# Designing a minibinder against a TlpA-family protein

What stands out at this site is a W directly followed by a C, the start of a WCxxC stretch. The target is a TlpA disulfide reductase family protein from Mycobacteriales, and such proteins typically use a CxxC pair of this kind for thiol-disulfide chemistry.

Target sequence: MPTLSGVMARCLGSSQPVDVGAAVAGAPTLLNLWASWCAPCREEMPVLDAYTDTPGAVRVIGVDVRDRPSSAAALVRDLNIGYPSFTDADAVAGALRAPQLLPLSYLVDTDGSVRRLPMQVLRDVDEVTETVAAALGERQRP

Starting binder, a minibinder: DEEFESEEEKELLAIEIYEIFSELIEAELEEKGLDEEIERKMFTILTATSYYVLEHSRNPEEVIKLFLQYLQKYGEENGLDFPFKDWYEKIKAQ

Modelled complex:
């Protein structure tokens, strides 16, 4: 059930829009909505970056909303974030029907299903891992 | 004062209050002609307050008061005369 197919956004540092549904296809993806002015977002972004280095981490893509691309680029550089972000990506937040409160994280599974993760600031890699696993339903079979 | 029955209930109220305050802030800044830098700082405080509320609040009344307290403090620090009392009444009516 595609919710992101046909939604266009640009990657940070690029002027070429891409189809977001195509970009998240093929692997489970954590979409992290953020803005450069958002203090709690700035706190969790390095944690997400560290998470991407762990075995079994799902793909992480940032979604920069209600922000200037130049400010977003500066923050990614200042925090040395290695995972990609969509910039000027309010259309993605609209397609997710995301509330305006930031940060928010959504998990897109390979079948196109989308879930909002519990609203919290992710403070360490274990917390990210546990939250993602719960959303994917990676529990042992009952 | 009634406490929240679940974390989901607290999340939904925090979202609702955040969106109400964001609309009130935008309307007031548009009316006063205030610049983007002040808007950004107000939303920074609203965002930070939202997660403080999610971590510490026990009931709906406390959520509303914490949002107002931090927004009022920031407005006063920047010489802004926002109608915080009227905002409280509007939110309580909802």
């Amino acid at each position: 059930m595609p919710t992101l197919s046909g939604v266009m956004a640009r990657c940070l540092g690029s002027s070429q829009p891409v189809d977001v549904g195509a970009a998240v296809a093929g692997a489970p993806t954590l979409l992290n909505l953020w803005a450069s002015w958002c203090a709690p977002c700035r706190e969790e972004m390095p944690v997400l970056d560290a998470y991407t280095d762990t075995p079994g981490a799902v793909r992480v893509i940032g979604v920069d909303v209600r922000d200037r691309p130049s400010s977003a680029a500066a923050l990614v550089r200042d925090l040395n974030i290695g995972y990609p972000s969509f910039t000027d990506a309010d259309a993605v937040a609209g397609a997710l029907r995301a509330p305006q409160l930031l940060p928010l994280s959504y998990l897109v599974d390979t079948d196109g299903s989308v879930r909002r993760l519990p609203m919290q600031v992710l403070r360490d890699v274990d917390e990210v891992t546990e939250t993602v696993a719960a959303a994917l339903g990676e529990r042992q079979r009952p | 004062d009634e406490e929240f029955e679940s974390e989901e209930e607290k999340e939904l109220l925090a979202i609702e209050i955040y969106e109400i305050f964001s609309e009130l802030i935008e309307a007031e800044l548009e009316e006063k002609g205030l610049d983007e830098e002040i808007e950004r700082k107000m939303f920074t405080i609203l965002t930070a307050t939202s997660y403080y509320v999610l971590e510490h609040s026990r009931n709906p009344e406390e959520v509303i008061k914490l949002f107002l307290q931090y927004l009022q403090k920031y407005g006063e620090e920047n010489g802004l005369d926002f109608p915080f009392k009227d905002w409280y009444e509007k939110i309580k009516a909802q």

The W is W37, and C38, A39 and P40 follow it. Around them lie a mostly greasy loop, P99 to P103, a second stretch from R116 to R123, and the basic residues R66 and R68. The binder covers this surface with helices 1 and 2. In the starting model, helix 1 placed E11, I15, Y18 and S22 against the target, while helix 2 contributed E36, R40, F43, T44, T47, S50, Y51, L54 and E55.

Everything here is computed, not measured: the structures are predicted, and each verdict comes from a model's score of the interface rather than a binding assay. Each round tested changes against the best design so far, the template.

## Y to E at position 18, E to Q at position 55

Flag on Y to E at position 18 with E to Q at position 55: predicted large affinity loss. The template stayed as it was. On helix 1, Y18 had rested against Q100 and L101; on helix 2, E55 had formed a salt bridge with R123. The model could not place the new side chains with confidence. Putting a charge where an aromatic ring had met L101 probably hurt, but the pair was not separated.

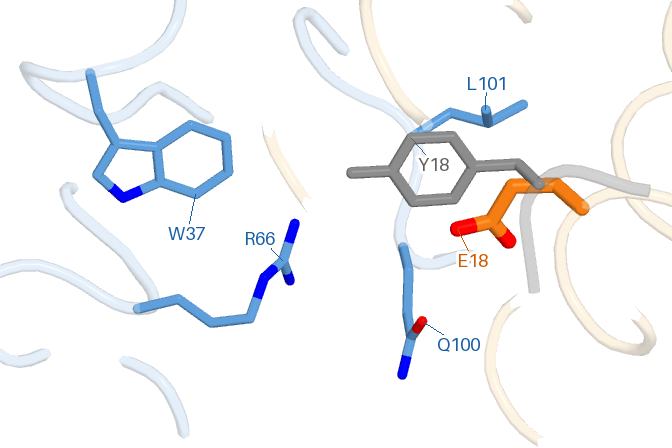
Close-up of Y to E at position 18, with the old side chain gray, the new one orange and the target's W37, R66, Q100 and L101 blue. Throughout, dashed lines are the polar contacts of just the one model drawn; the text counts only contacts that most of the models share.

## A to N at position 14, I to H at position 15

The variant with A to N at position 14 and I to H at position 15 was predicted to bind the target much worse, so the template was kept. Both residues sit on helix 1. A14 had only grazed L101, while I15 had packed against P99 and M119. No reliable placement came back for the replacements. Two more polar side chains probably suited this greasy patch poorly, though their shares of the loss are unknown.

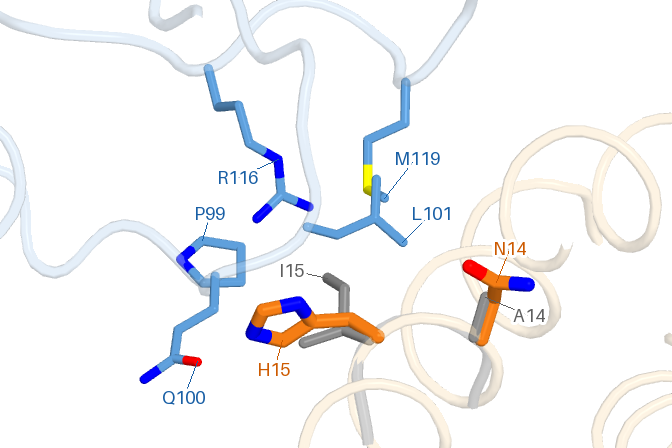
Close-up of A to N at position 14 and I to H at position 15, laid onto the earlier design's pose, with the target's P99, Q100, L101, R116 and M119.

## Y to G at position 51

Y to G at position 51 left the predicted hold of the binder on the target, versus the template, much looser. The template did not change. From helix 2, Y51 had packed on P40, L102, P103, Q120 and V121, and had hydrogen-bonded to the backbone of P103. G has no side chain to do any of this, which probably explains the loss. The variant's own interface was too uncertain to read.

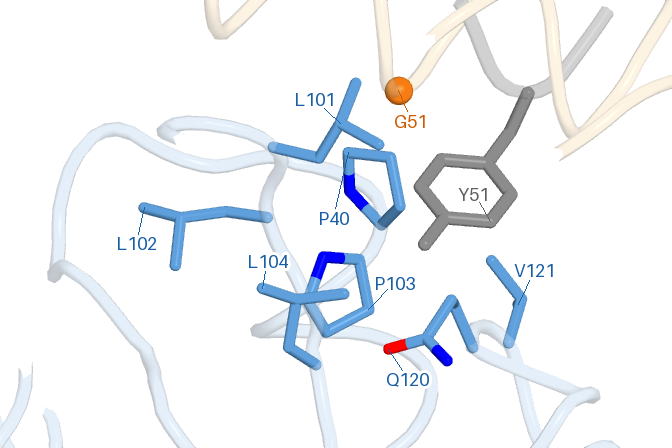
Close-up of Y to G at position 51, with the target's P40, L101, L102, P103, L104, Q120 and V121.

## E to R at positions 11 and 55

Flag on E to R at positions 11 and 55: predicted large affinity loss. The template held its place. E11, on helix 1, had paired with R116, packed on M119 and hydrogen-bonded to that residue's backbone. E55, on helix 2, had paired with R123. Each change set a positive side chain against a positive target residue, so repulsion is a likely cause. The model gave no trustworthy pose, and the round cannot say which position mattered more.

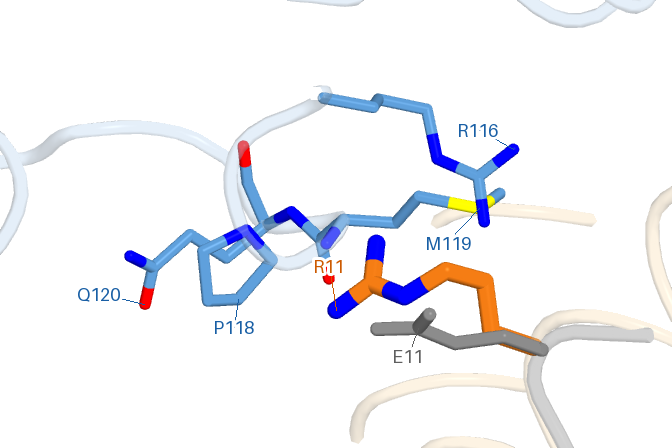
Close-up of E to R at position 11, laid onto the earlier design's pose, with the target's R116, P118, M119 and Q120.

## T to I at position 44, Y to T at position 51

The variant with T to I at position 44 and Y to T at position 51 was predicted to bind the target much worse, and the template stayed. Both positions are on helix 2. T44 had hydrogen-bonded to the backbone of W37, and Y51 had spanned P40, L102, P103, Q120 and V121 while bonding to the backbone of P103. I lacks a hydroxyl, and T is far smaller than Y. Either shortfall could have contributed; the new contacts could not be resolved.

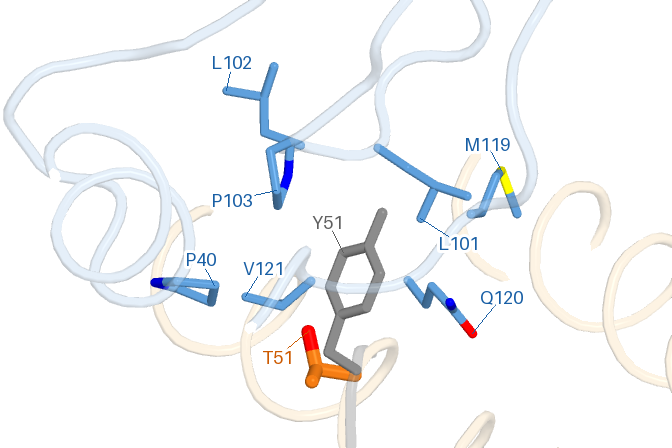
Close-up of Y to T at position 51, with the target's P40, L101, L102, P103, M119, Q120 and V121.

## Y to F at position 18

Y to F at position 18 left the predicted hold of the binder on the target, versus the template, about as it was. The change was not carried forward. F18 packed on Q100 and L101 just as Y18 had, and Y51 picked up a contact with M119. The aromatic ring, rather than the hydroxyl, seems to be what this helix 1 position supplies.

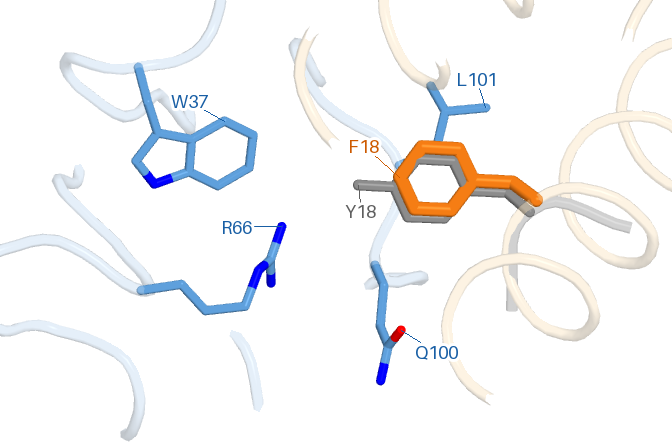
Close-up of Y to F at position 18, with the target's W37, R66, Q100 and L101.

## T to V at position 44

Flag on T to V at position 44: predicted large affinity loss. The template remained in place. This was a single change on helix 2, where T44 had hydrogen-bonded to the backbone of W37. V is close to T in size but has no hydroxyl, so the loss of that bond is the likeliest reason. The variant's interface was not modelled confidently enough to show what V did instead.

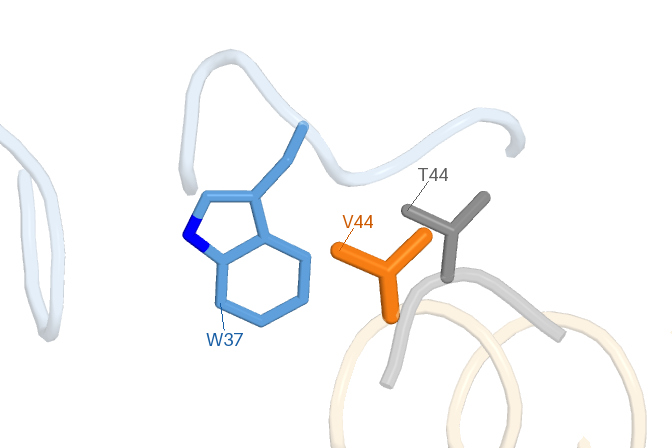
Close-up of T to V at position 44, with the target's W37.

## E to Q at position 36

The E to Q variant at position 36 was predicted to bind the target about as well, so the template was left alone. E36, on helix 2, had formed a salt bridge with R68; Q36 met the same residue through a hydrogen bond. Y51 also gained a contact with M119. Polar contact with R68 survived the loss of charge, which may be why little changed.

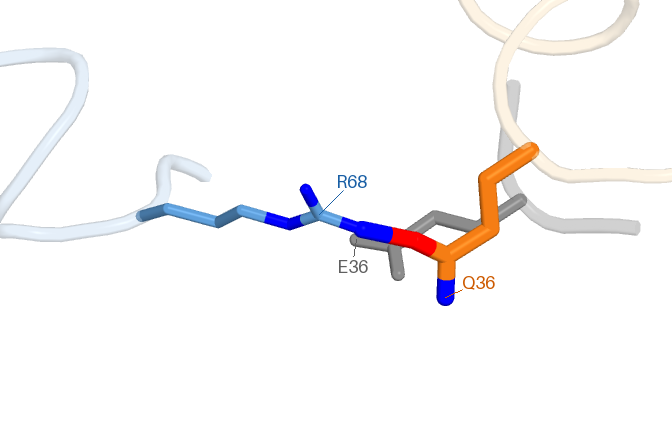
Close-up of E to Q at position 36, with the target's R68.

## R to K at position 40, T to A at position 47

R to K at position 40 with T to A at position 47 left the predicted hold of the binder on the target, versus the template, tighter. The pair became the new template. On helix 2, K40 kept its positive charge and its packing on W37. A47 still touched P40 but gave up C38 and L102, while Y51 gained M119. The smaller side chain at 47 may have fitted more comfortably, but the contacts do not settle it, and neither change can be credited alone.

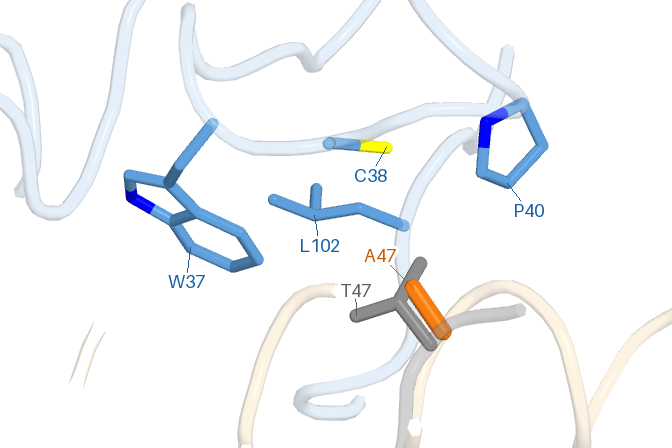
Close-up of T to A at position 47, with the target's W37, C38, P40 and L102.

## T to S at position 44

Flag on T to S at position 44: predicted large affinity gain. S44 entered the template. T44 had hydrogen-bonded to the backbone of W37; S44 did so too, added a bond to the backbone of A39 and packed on W37. S keeps the hydroxyl and drops a methyl group, and that smaller size probably let it sit closer to the target.

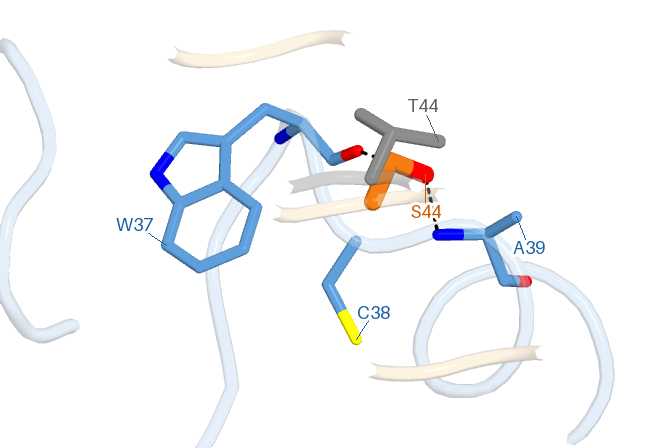
Close-up of T to S at position 44, with the target's W37, C38 and A39.

## E to D at position 11, K to E at position 40

The variant with E to D at position 11 and K to E at position 40 was predicted to bind the target much worse, and the template was retained. E11 had held R116 and M119 from helix 1, while K40 had packed on W37 from helix 2. D keeps the negative charge on a shorter side chain, so it may have reached R116 less well. K to E reversed a charge in the same round, however, and no dependable pose was available to divide the blame.

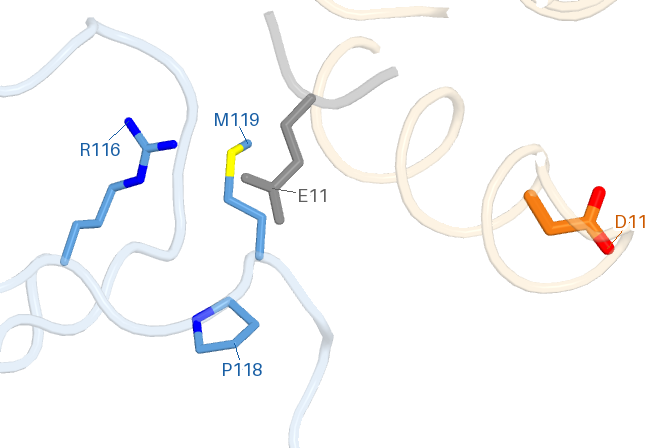
Close-up of E to D at position 11, laid onto the earlier design's pose, with the target's R116, P118 and M119.

## E to Q at position 36, Y to K at position 51

E to Q at position 36 with Y to K at position 51 left the predicted hold of the binder on the target, versus the template, much looser. The template was unchanged. Y51 had by now packed on L101, L102, P103, M119, Q120 and V121, and bonded to the backbone of P103. K51 kept only a contact with P40. Q36 lost R68, and L54 gained packing on Q120 and a hydrogen bond to it from its own backbone. A flexible, charged chain probably replaced the aromatic ring poorly, although the changes came together.

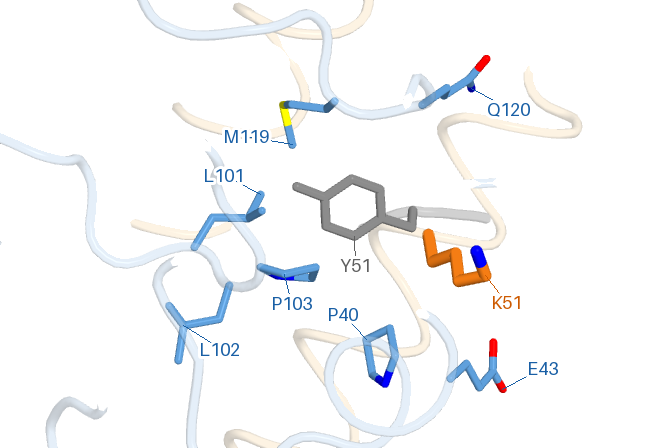
Close-up of Y to K at position 51, with the target's P40, E43, L101, L102, P103, M119 and Q120.

## S to G at position 50, Y to E at position 51

Flag on S to G at position 50 with Y to E at position 51: predicted large affinity loss. The template stood. These neighbors on helix 2 had both packed on L101, and Y51 had also reached L102, P103, M119, Q120 and V121. The modelled interface was too unsure to trace either replacement. A negative charge among mostly nonpolar neighbors is a plausible cause, but the part played by G50 is unknown.

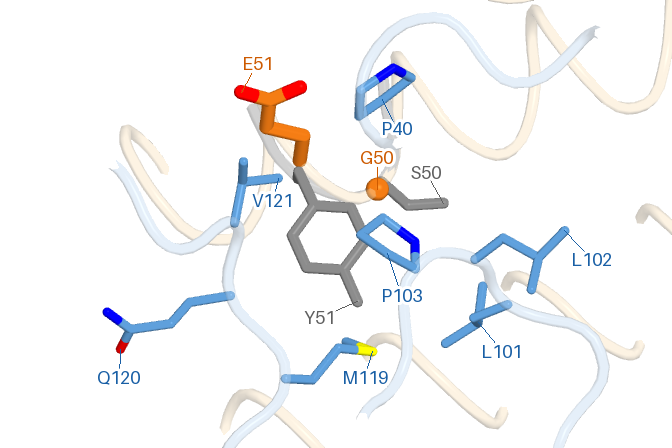
Close-up of S to G at position 50 and Y to E at position 51, with the target's P40, L101, L102, P103, M119, Q120 and V121.

## A to T at position 48, Y to K at position 70

The variant with A to T at position 48 and Y to K at position 70 was predicted to bind the target better, and it became the template. A48, on helix 2, had come only marginally near P40; T48 did little more, grazing A39 and P40. Position 70, on helix 3, had no lasting contact with the target before or after. Y51 even lost its packing on L102. The contacts do not explain the gain, and it cannot be assigned to either change.

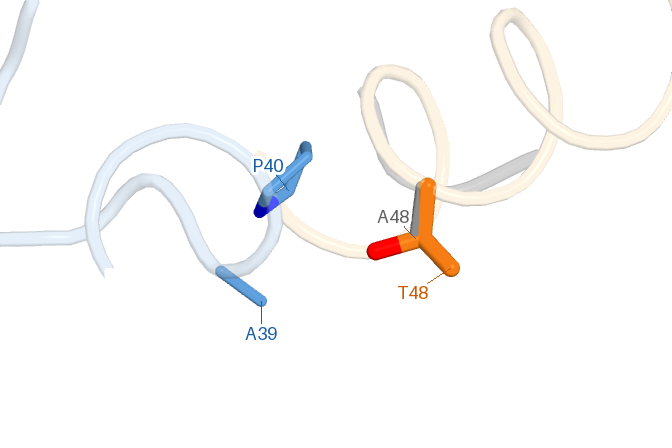
Close-up of A to T at position 48, with the target's A39 and P40.

## E to D at position 36

E to D at position 36 left the predicted hold of the binder on the target, versus the template, about as it was. The template was not replaced. E36 had formed a salt bridge with R68, but the shorter D36 made no stable contact, and K40 now lay close to R68 with the same charge. The salt bridge therefore seems to add little to the predicted binding.

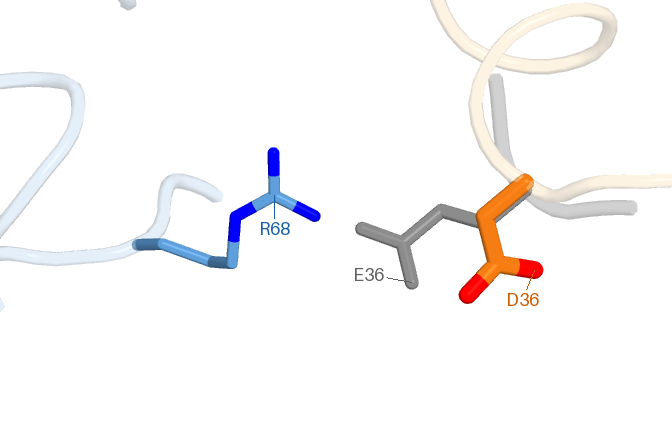
Close-up of E to D at position 36, with the target's R68.

## K to N at position 40, S to Q at position 44

Flag on K to N at position 40 with S to Q at position 44: predicted affinity loss. The template carried on. N40 still packed on W37. Q44, however, packed on A39 and lost both the hydrogen bonds to the backbones of W37 and A39 and the packing on W37. Q is polar but larger than S, so it may have fitted this spot badly. The effect of N40 was not isolated.

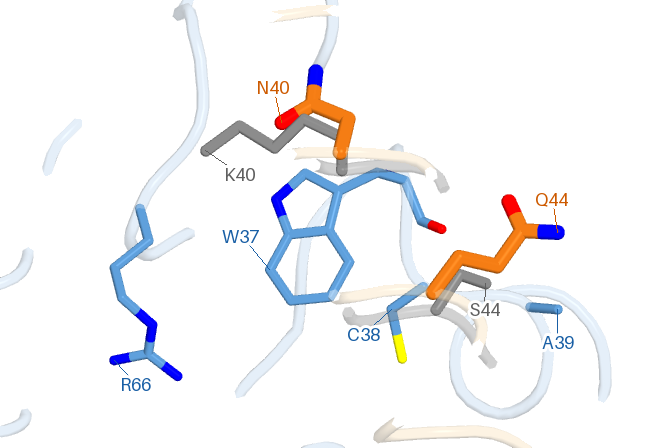
Close-up of K to N at position 40 and S to Q at position 44, with the target's W37, C38, A39 and R66.

## A to I at position 47, H to K at position 56

The variant with A to I at position 47 and H to K at position 56 was predicted to bind the target much worse, so the template stayed. I47 kept P40 and added L102, and Y51 regained L102. Against that, S44 lost its packing on W37 and its bond to that residue's backbone, and E19 lost its hydrogen bond to the backbone of Q100. Position 56 had no steady contact either way. The bulk of I may have disturbed the neighboring fit, though H56K cannot be ruled out.

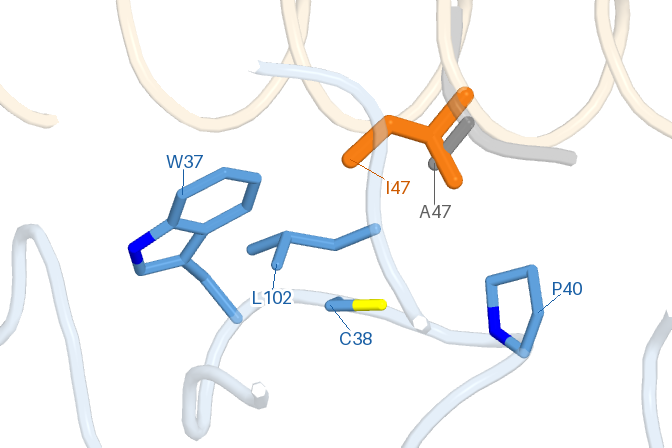
Close-up of A to I at position 47, with the target's W37, C38, P40 and L102.

## The best design

The best design was the template left standing after that round. It carries K40, S44, A47, T48 and K70, and it is predicted to bind far better than the starting binder.

Final binder: DEEFESEEEKELLAIEIYEIFSELIEAELEEKGLDEEIEKKMFSILATTSYYVLEHSRNPEEVIKLFLQKLQKYGEENGLDFPFKDWYEKIKAQ

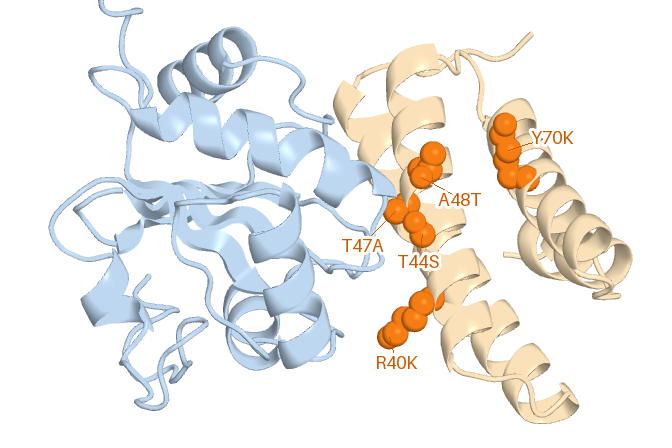
The whole final complex, with the target pale blue, the binder pale orange and the side chains that differ from the start shown as orange spheres.

## What this target wants from a binder

The predictions favor a small, hydroxyl-bearing side chain facing W37 and A39. At position 44, S did best and T was workable. V, which lacks the hydroxyl, was much worse on its own; I and Q also fell in losing pairs.

They favor Y at position 51, where it reaches P103, M119, Q120 and V121. G alone was much worse, and T, K and E all appeared in heavily losing pairs. F was never tried there, so the value of the hydroxyl is open. At position 18, by contrast, F matched Y against Q100 and L101, which points to a need for an aromatic ring.

Near P40, position 47 seems to want something small: A came in with a gain and I with a large loss, each alongside another change. Position 40 packs on W37, and K is the best-supported choice, though no change there was tested alone.

Acidic side chains at positions 11 and 55 suit R116 and R123, and reversing both charges together was strongly disfavored. E is the safer choice at 11, since D fell in a losing pair. Position 36 is more forgiving: Q and D each scored about level with E, so the bridge to R68 looks optional.

I15 is best kept greasy against P99 and M119, with the caution that its only test also changed A14. F43 and L54 contact W37 and M119 but were never varied, so their importance remains an inference from the model. T48 and K70 are worth keeping as a pair, without a contact-based reason.

What to avoid, on these predictions, is bulk beside P40, loss of the hydroxyl near W37, positive charge facing R116 and R123, and anything that removes the aromatic ring at position 51.